Nanobody mutations against an E2F/DP winged-helix domain

The target is an E2F/DP family winged-helix DNA-binding domain-containing protein.

Target sequence: HKIRSGVSGKLLPSETSLRSRCDTSLGLLTQKFADMLRHSPDGVLDLNVVCQKLGAPKRRVYDITNVLEGIKLIRKKSKSHIQWL

Starting nanobody, numbered sequentially: QVQLVESGGGVVQAGGSLRLSCAASGSDFRIIATAWYRQAPGNVRRLVAAILYVVGRTNYEDSVRGRFTISRDNAENTVSLQMNSLKPEDTAIYYCNVEAENLRTYNLFESWGQGTQVTVSS

Backbone model:
């Protein structure tokens, strides 16, 4: 059987590191959120869609939008929609 | 816990330039956004410039747009504000603000600098 680095029963550290903490960090989620806004047609996002696509709880998405709104990078268009300023 | 060290304030003639710097130090934090606020005598503290640290997107108050430039240095956890074509109206205490994630608790927190005086004389 093929044994890669780390021989029988071990995972490569780089694989574990790439998947673990970065995927849950507010920094990474904020980057992904910004990417979604950048690719939106009118700079508008539905926060329900954001939660689904990021796989993130609403509270984490609100952490992001609170920061962005506080520095006036976004505004609320409606209850569930925000716009890139 | 994050400590912010501001520098670069001072007295300058109208039309001159100053560069403010804000360095964040501590352990177990990740900067999400940084901003500069200012407070003139008798007024409330208000946003001057901000940068979303992770992607570099910026915002500026209308009165400083084109004259001030906010920038980041990810390697040093430092944000700077280059202030050109200064006017007497820019006289204020300038405060650095950081919104950061605590890497141990994942809670978002805010930290403020002590402020640095900028005085622009006519």
């Amino acid at each position: 059987h093929k044994i890669r680095s780390g021989v029988s029963g071990k995972l490569l550290p780089s694989e574990t590191s790439l998947r673990s903490r970065c995927d849950t960090s507010l920094g990474l989620l904020t980057q992904k959120f910004a990417d979604m806004l950048r690719h939106s047609p009118d700079g508008v996002l539905d926060l329900n869609v954001v939660c689904q696509k990021l796989g993130a709880p609403k509270r984490r998405v609100y952490d992001i939008t609170n920061v962005l709104e506080g520095i006036k990078l976004i505004r609320k268009k409606s209850k569930s929609h925000i716009q890139w300023l | 816990q994050v400590q912010l060290v501001e520098s670069g304030g001072g007295v300058v003639q109208a039309g001159g330039s100053l560069r403010l710097s804000c360095a964040a130090s501590g352990s177990d934090f990740r900067i999400i956004a940084t901003a500069w606020y200012r407070q003139a005598p008798g007024n409330v503290r208000r946003l001057v410039a901000a940068i979303l640290y992770v992607v570099g997107r910026t915002n500026y108050e209308d009165s400083v747009r084109g004259r001030f430039t906010i920038s980041r240095d990810n390697a040093e956890n430092t944000v700077s504000l280059q202030m050109n074509s200064l006017k007497p109206e820019d006289t204020a205490i300038y405060y650095c603000n950081v919104e950061a994630e605590n890497l141990r608790t994942y809670n978002l927190f805010e930290s403020w600098g002590q402020g640095t005086q900028v005085t622009v004389s006519s």

Every structure and binding effect described here is predicted by computation, not measured.

Round 1. What does L52R/L108R do to the starting nanobody? Prediction: the effect is strongly negative, and no reliable binding pose emerges. In the parent, the best design so far, CDR2's Leu52 rests against target Thr30, Leu68 and Leu73, while CDR3's Leu108 meets target Leu26 and Val67. These mostly hydrophobic surfaces probably offer little to compensate for burying a charge. The parent stays.

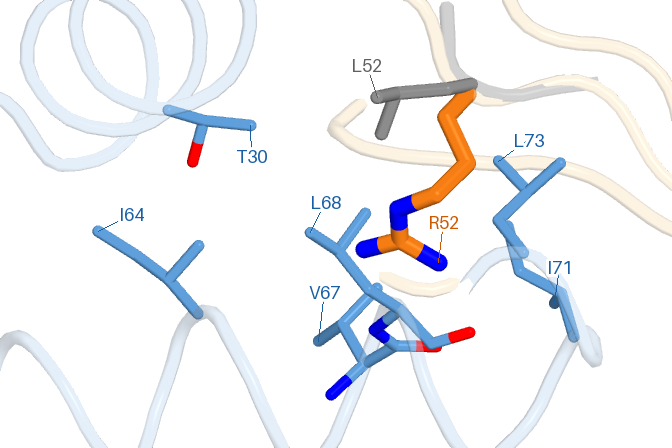
L52R overlaid on the parent's pose near target Thr30, Leu68 and Leu73, with the old side chain gray, the new one orange and target residues blue. Throughout, dashed lines are the polar contacts of just the one model drawn; the text follows the consensus of the predictions, so the two can differ.

Round 2. How does A35Q/V55Q fare? Prediction: the pair is expected to reduce affinity. In CDR1, Gln35 reaches target Ile71, which Ala35 only grazes. In CDR2, Gln55 keeps Val55's contact with target Ala34 and adds a hydrogen bond to Arg38, but gives up Gln31. Neighboring binder Val54 also loses target Gly27. The new contacts apparently do not pay for the disturbed fit, and both mutations are dropped.

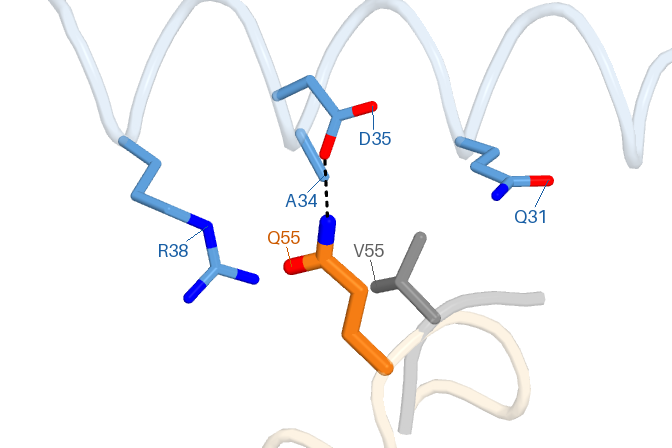
V55Q beside target Gln31, Ala34 and Arg38.

Round 3. What follows from A50D/R57V, both in CDR2? Prediction: the effect is large and negative, leaving no trustworthy pose. The parent's Ala50 sits against target Ile71, and its Arg57 lies along target Leu73 and Trp84. A carboxylate pressed against isoleucine is a plausible culprit, although the much shorter Val57 could also contribute. Neither is kept.

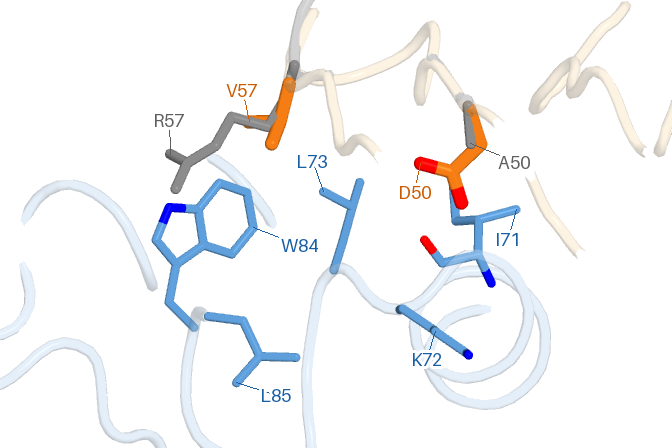
R57V and A50D overlaid on the parent's pose, with target Ile71, Leu73 and Trp84.

Round 4. And L52N/N59G, in the same loop? Prediction: affinity is expected to fall sharply, and the binder's placement becomes uncertain. Asn52 puts a polar amide where leucine covers target Thr30, Leu68 and Leu73. Gly59 removes the side chain with which Asn59 can hydrogen-bond to the backbone of target Ile71. Either loss could be responsible, and the parent stands.

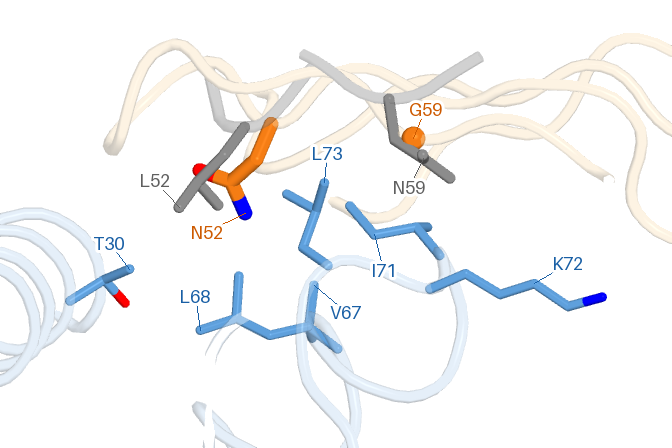
L52N and N59G near target Thr30, Leu68, Ile71 and Leu73.

Round 5. What is the effect of I32L/R57T? Prediction: essentially neutral. In CDR1, Leu32 touches target Leu26 just as Ile32 does. Thr57 retains target Leu73 but no longer reaches Trp84. This suggests that a short side chain at 57 is tolerable, which points toward Asp50 as the trouble in round 3. With no gain, the parent remains.

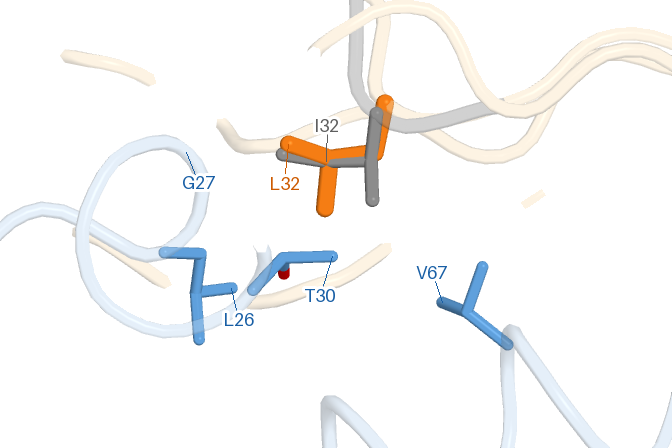
I32L next to target Leu26, Gly27, Thr30 and Val67.

Round 6. What about R30K/I32L/V54Y/E101R, spread over all three CDRs? Prediction: the effect is strongly negative, with no dependable pose. The parent's Glu101 forms a salt bridge with target Arg60 and a hydrogen bond to the Leu26 backbone, so arginine here would likely bring repulsion. Tyr54 adds bulk where valine fits against target Gly27 and Thr30. Lys30 and Leu32 look milder, but nothing is isolated, and the set is discarded.

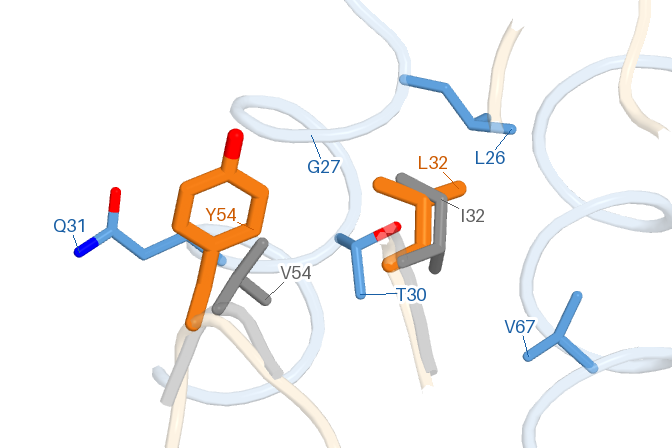
V54Y and I32L overlaid on the parent's pose, near target Leu26, Gly27 and Thr30.

Round 7. Where does A50Y/I51K/E101D/L108E lead? Prediction: to a steep expected loss of affinity and no credible pose. Tyr50 may crowd target Ile71, while Glu108 brings charge to target Leu26 and Val67. Asp101 keeps its charge but may be too short to reach both target Arg60 and the Leu26 backbone. Binder Ile51 has no steady target contact, so lysine there might act through the nanobody's fold. The parent is retained.

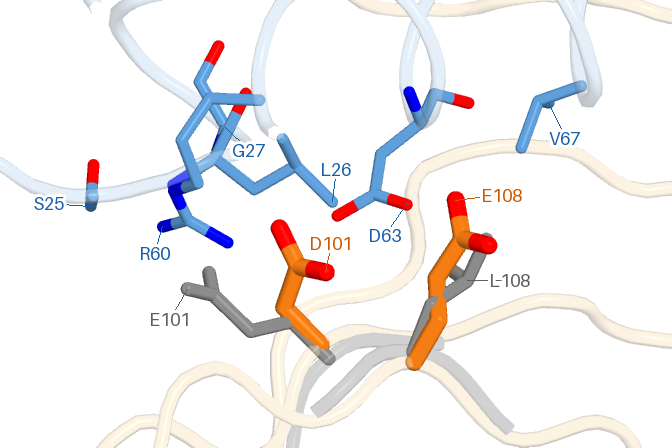
L108E and E101D overlaid on the parent's pose, with target Leu26, Arg60 and Val67.

Round 8. How does CDR2 respond to R57I/N59E? Prediction: the effect is negative. Ile57 merely brushes target Ala34, Arg38 and Trp84. Glu59 touches target Leu73 but loses the hydrogen bond to the Ile71 backbone, and binder Leu52 slips off Leu73. Unlike asparagine, a charged glutamate side chain cannot donate a hydrogen bond to a backbone carbonyl, which may explain part of the loss. The pair is set aside.

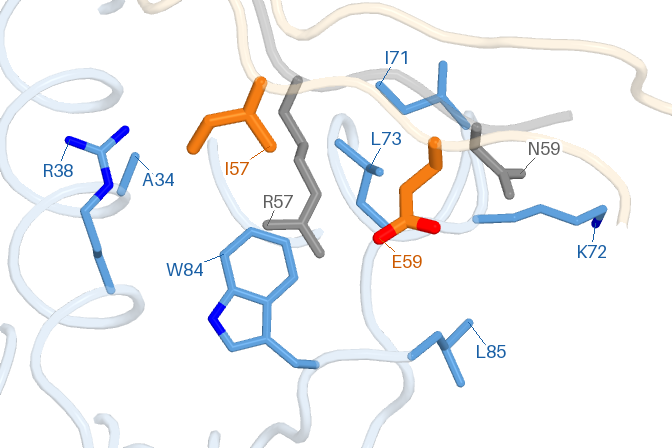
R57I and N59E near target Ala34, Arg38, Ile71, Leu73 and Trp84.

Round 9. What comes of A50V/V54Y? Prediction: a large reduction in affinity is expected, and the pose shifts. Val50 adds target Leu73 to its Ile71 contact, while Tyr54 trades target Gly27 and Thr30 for Gln31. Binder Val55 loses Gln31, Arg57 loses Leu73, and Asn59's hydrogen bond moves from the Ile71 backbone to that of Lys72. The extra bulk seems to displace CDR2, so the parent stays.

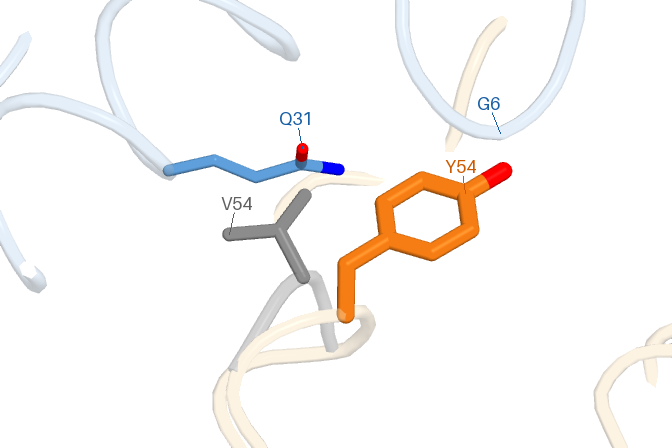
V54Y with target Gly6 and Gln31, the parent overlaid on the new pose.

Round 10. What does T58K/E99Y bring? Prediction: the effect is positive. In CDR3, Glu99 contacts target Val67, whereas Tyr99 covers both Val67 and Ile71. Lys58 in CDR2, like the threonine before it, only skims target Leu73. Binder Asn59 also gains a hydrogen bond to the target's Lys72 backbone. Replacing a charge with an aromatic ring on a hydrophobic helix face is the likelier cause, though it is not tested alone. This variant becomes the parent.

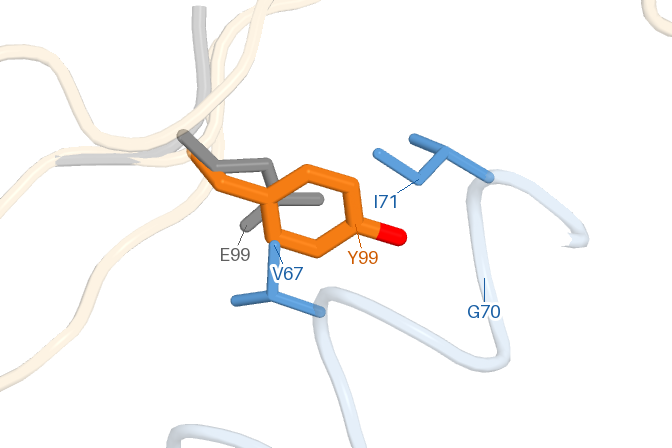
E99Y beside target Val67, Gly70 and Ile71.

Round 11. What happens with R30S/R57E? Prediction: the pair is expected to enhance affinity. Glu57 keeps arginine's contacts with target Leu73 and Trp84, and exchanges a hydrogen bond to the Leu85 backbone for a salt bridge with Arg38. In CDR1, Ser30 gives up the hydrogen bond Arg30 makes to target Ser25 in this parent. Binder Leu52 picks up target Ile71. Shedding positive charge may suit this arginine-bearing surface, and both mutations carry forward.

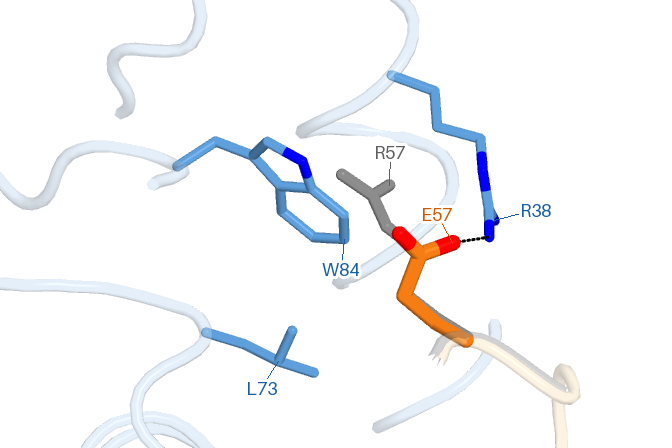
R57E with target Arg38, Leu73 and Trp84, the parent overlaid on the new pose.

Round 12. How does E57R/Y106G compare? Prediction: there is little change. Restoring Arg57 removes the salt bridge to target Arg38 while preserving the Leu73 and Trp84 contacts, so that bridge alone may not explain round 11. In CDR3, Gly106 hydrogen-bonds to target Arg60 just as Tyr106 does, because the bond uses the binder's backbone. The parent keeps Glu57 and Tyr106.

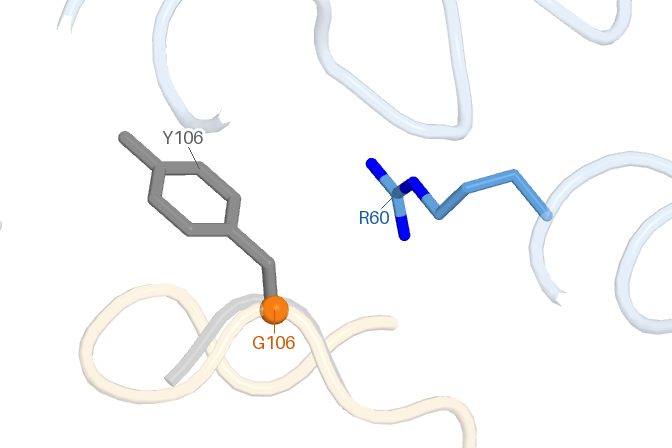
Y106G beside target Arg60, the parent overlaid on the new pose.

Round 13. What is the result of D28H/Y53N/Y106H/E110L? Prediction: the effect on affinity is positive. His106 retains the backbone hydrogen bond to target Arg60 and adds contacts with His1 and Asp23 in the target's loops. Binder Ile32 gains target Thr30. Binder positions 28, 53 and 110, one in each CDR, make no steady target contact before or after, so any contribution is probably indirect. All four mutations enter the new parent.

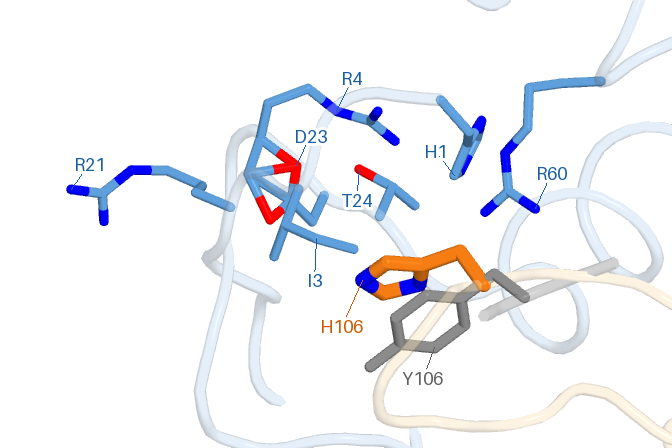
Y106H among target His1, Asp23 and Arg60.

Round 14. How does this parent take S30D/Y99L? Prediction: affinity is expected to drop substantially, with a shift in pose. Leu99 holds target Val67 but loses the Ile71 contact that tyrosine makes, and binder Leu108 comes away from Val67. Neither Ser30 nor Asp30 steadily touches the target. Hydrophobicity alone may therefore be insufficient at 99, although an indirect effect of Asp30 cannot be excluded. The parent is unchanged.

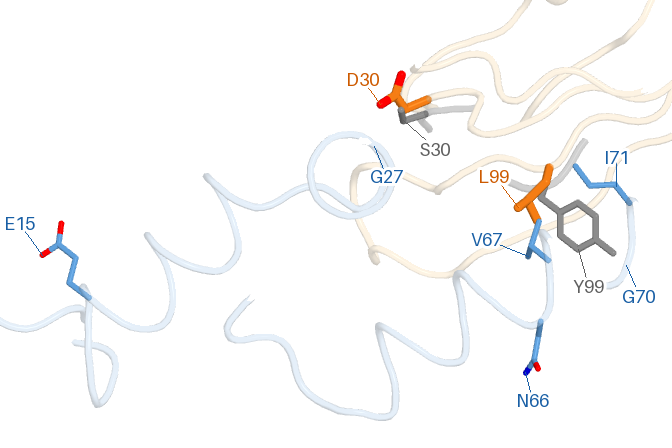
Y99L and S30D with target Gly27, Val67 and Ile71.

Round 15. What about L52I/Y99H? Prediction: the effect is negative. Ile52 keeps target Leu68 and Leu73 but loses Thr30 and Ile71, suggesting that where the side chain branches matters. His99 touches target Val67 without reaching Ile71, and binder Leu108 loses target Leu26. Both mutations thin the coverage of the hydrophobic surface, so they may share the cost. Neither is adopted.

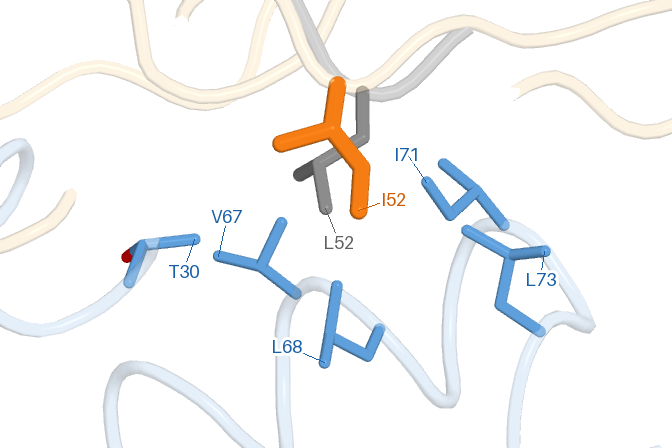
L52I among target Thr30, Leu68, Ile71 and Leu73.

Round 16. What does H106G/L110E do in CDR3? Prediction: affinity is expected to stay about the same. Gly106 loses target His1 and Asp23 but keeps the backbone hydrogen bond to Arg60. Glu110, like Leu110, has no lasting target contact. Round 13's gain may thus owe more to His28 or Asn53, in a way the contacts do not explain. The parent stays.

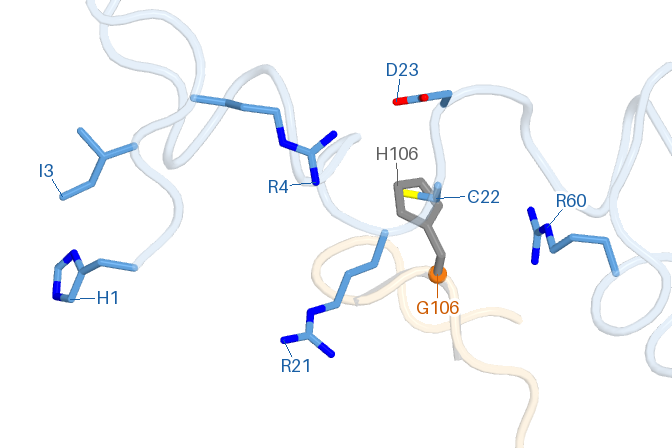
H106G near target His1, Asp23 and Arg60.

Round 17. How does A33V/N59D turn out? Prediction: the effect is strongly negative. In CDR1, Val33 adds target Val67 to alanine's Ile71 contact, but binder Ile32 loses Val67 and Leu52 loses Ile71 and Leu73. Asp59 touches target Leu73 while forfeiting Asn59's hydrogen bonds to the Ile71 and Lys72 backbone. Crowding at 33 and the missing donor at 59 are both plausible causes, and the pair is dropped.

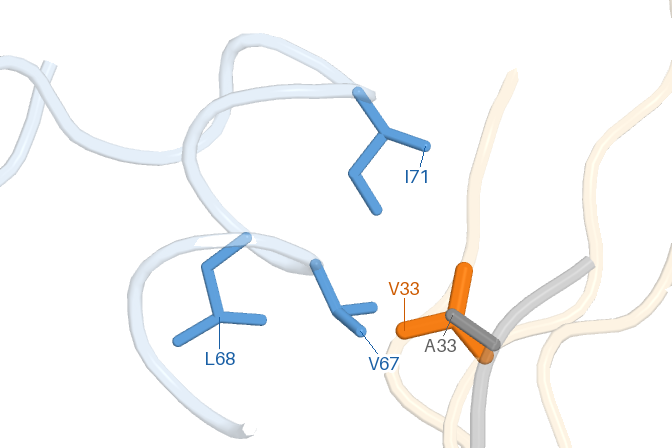
A33V beside target Val67, Leu68 and Ile71.

Round 18. What follows from I32S/V55I? Prediction: the mutations are expected to reduce affinity. Ile32 spans target Leu26, Thr30 and Val67, while the small, polar Ser32 retains only Val67. Ile55 keeps target Gln31 but loses Ala34. Binder Tyr99 also loses target Ile71, and Leu108 loses Leu26, suggesting that the hydrophobic cluster loosens as a whole. The parent is kept.

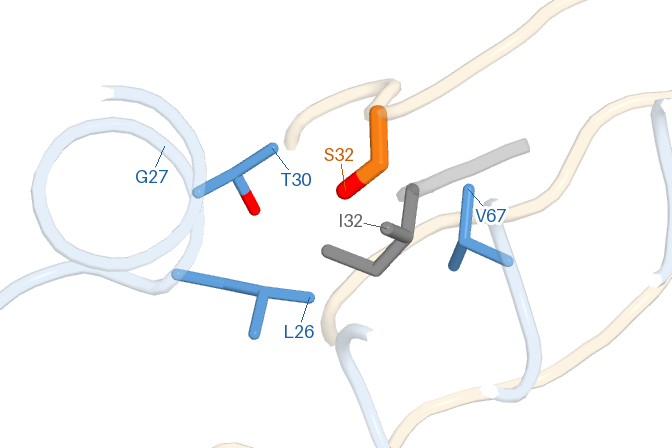
I32S near target Leu26, Thr30 and Val67.

The best design overall is the round 13 variant, carrying D28H/R30S/Y53N/R57E/T58K/E99Y/Y106H/E110L. Its modelled interface is confident, and its predicted binding is far better than the starting nanobody's.

Final sequence: QVQLVESGGGVVQAGGSLRLSCAASGSHFSIIATAWYRQAPGNVRRLVAAILNVVGEKNYEDSVRGRFTISRDNAENTVSLQMNSLKPEDTAIYYCNVYAENLRTHNLFLSWGQGTQVTVSS

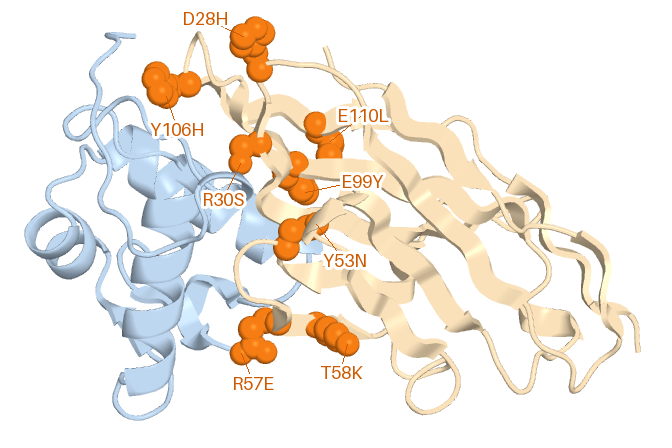
The final complex, with the target pale blue, the binder pale orange and side chains that differ from the start as orange spheres.

What does this target want from a binder? The predictions favor close hydrophobic coverage of target Leu26, Thr30, Val67, Leu68, Ile71 and Leu73. On the binder, that means leucine at 52 and 108, isoleucine or perhaps leucine at 32, and tyrosine at 99 to span Val67 and Ile71. Framework Leu47 adds contact with target Ile71 and Lys72. Compact residues appear to suit the tight spots: alanine at 33 and 50, and valine at 54 and 55.

Around that core, the predictions favor Asn59 for hydrogen bonds to the target's Ile71 and Lys72 backbone, and Glu101 for target Arg60 and the Leu26 backbone. Binder position 57 is more permissive, with glutamate able to pair with target Arg38, and position 106 seems to work mainly through its backbone.

The changes to avoid are charged or polar side chains at 50, 52 and 108, extra bulk at 33, 50 and 54, smaller replacements for Ile32 or Tyr99, and loss of Asn59 or Glu101. Because every round changes several residues together, these preferences remain inferences from the predicted patterns.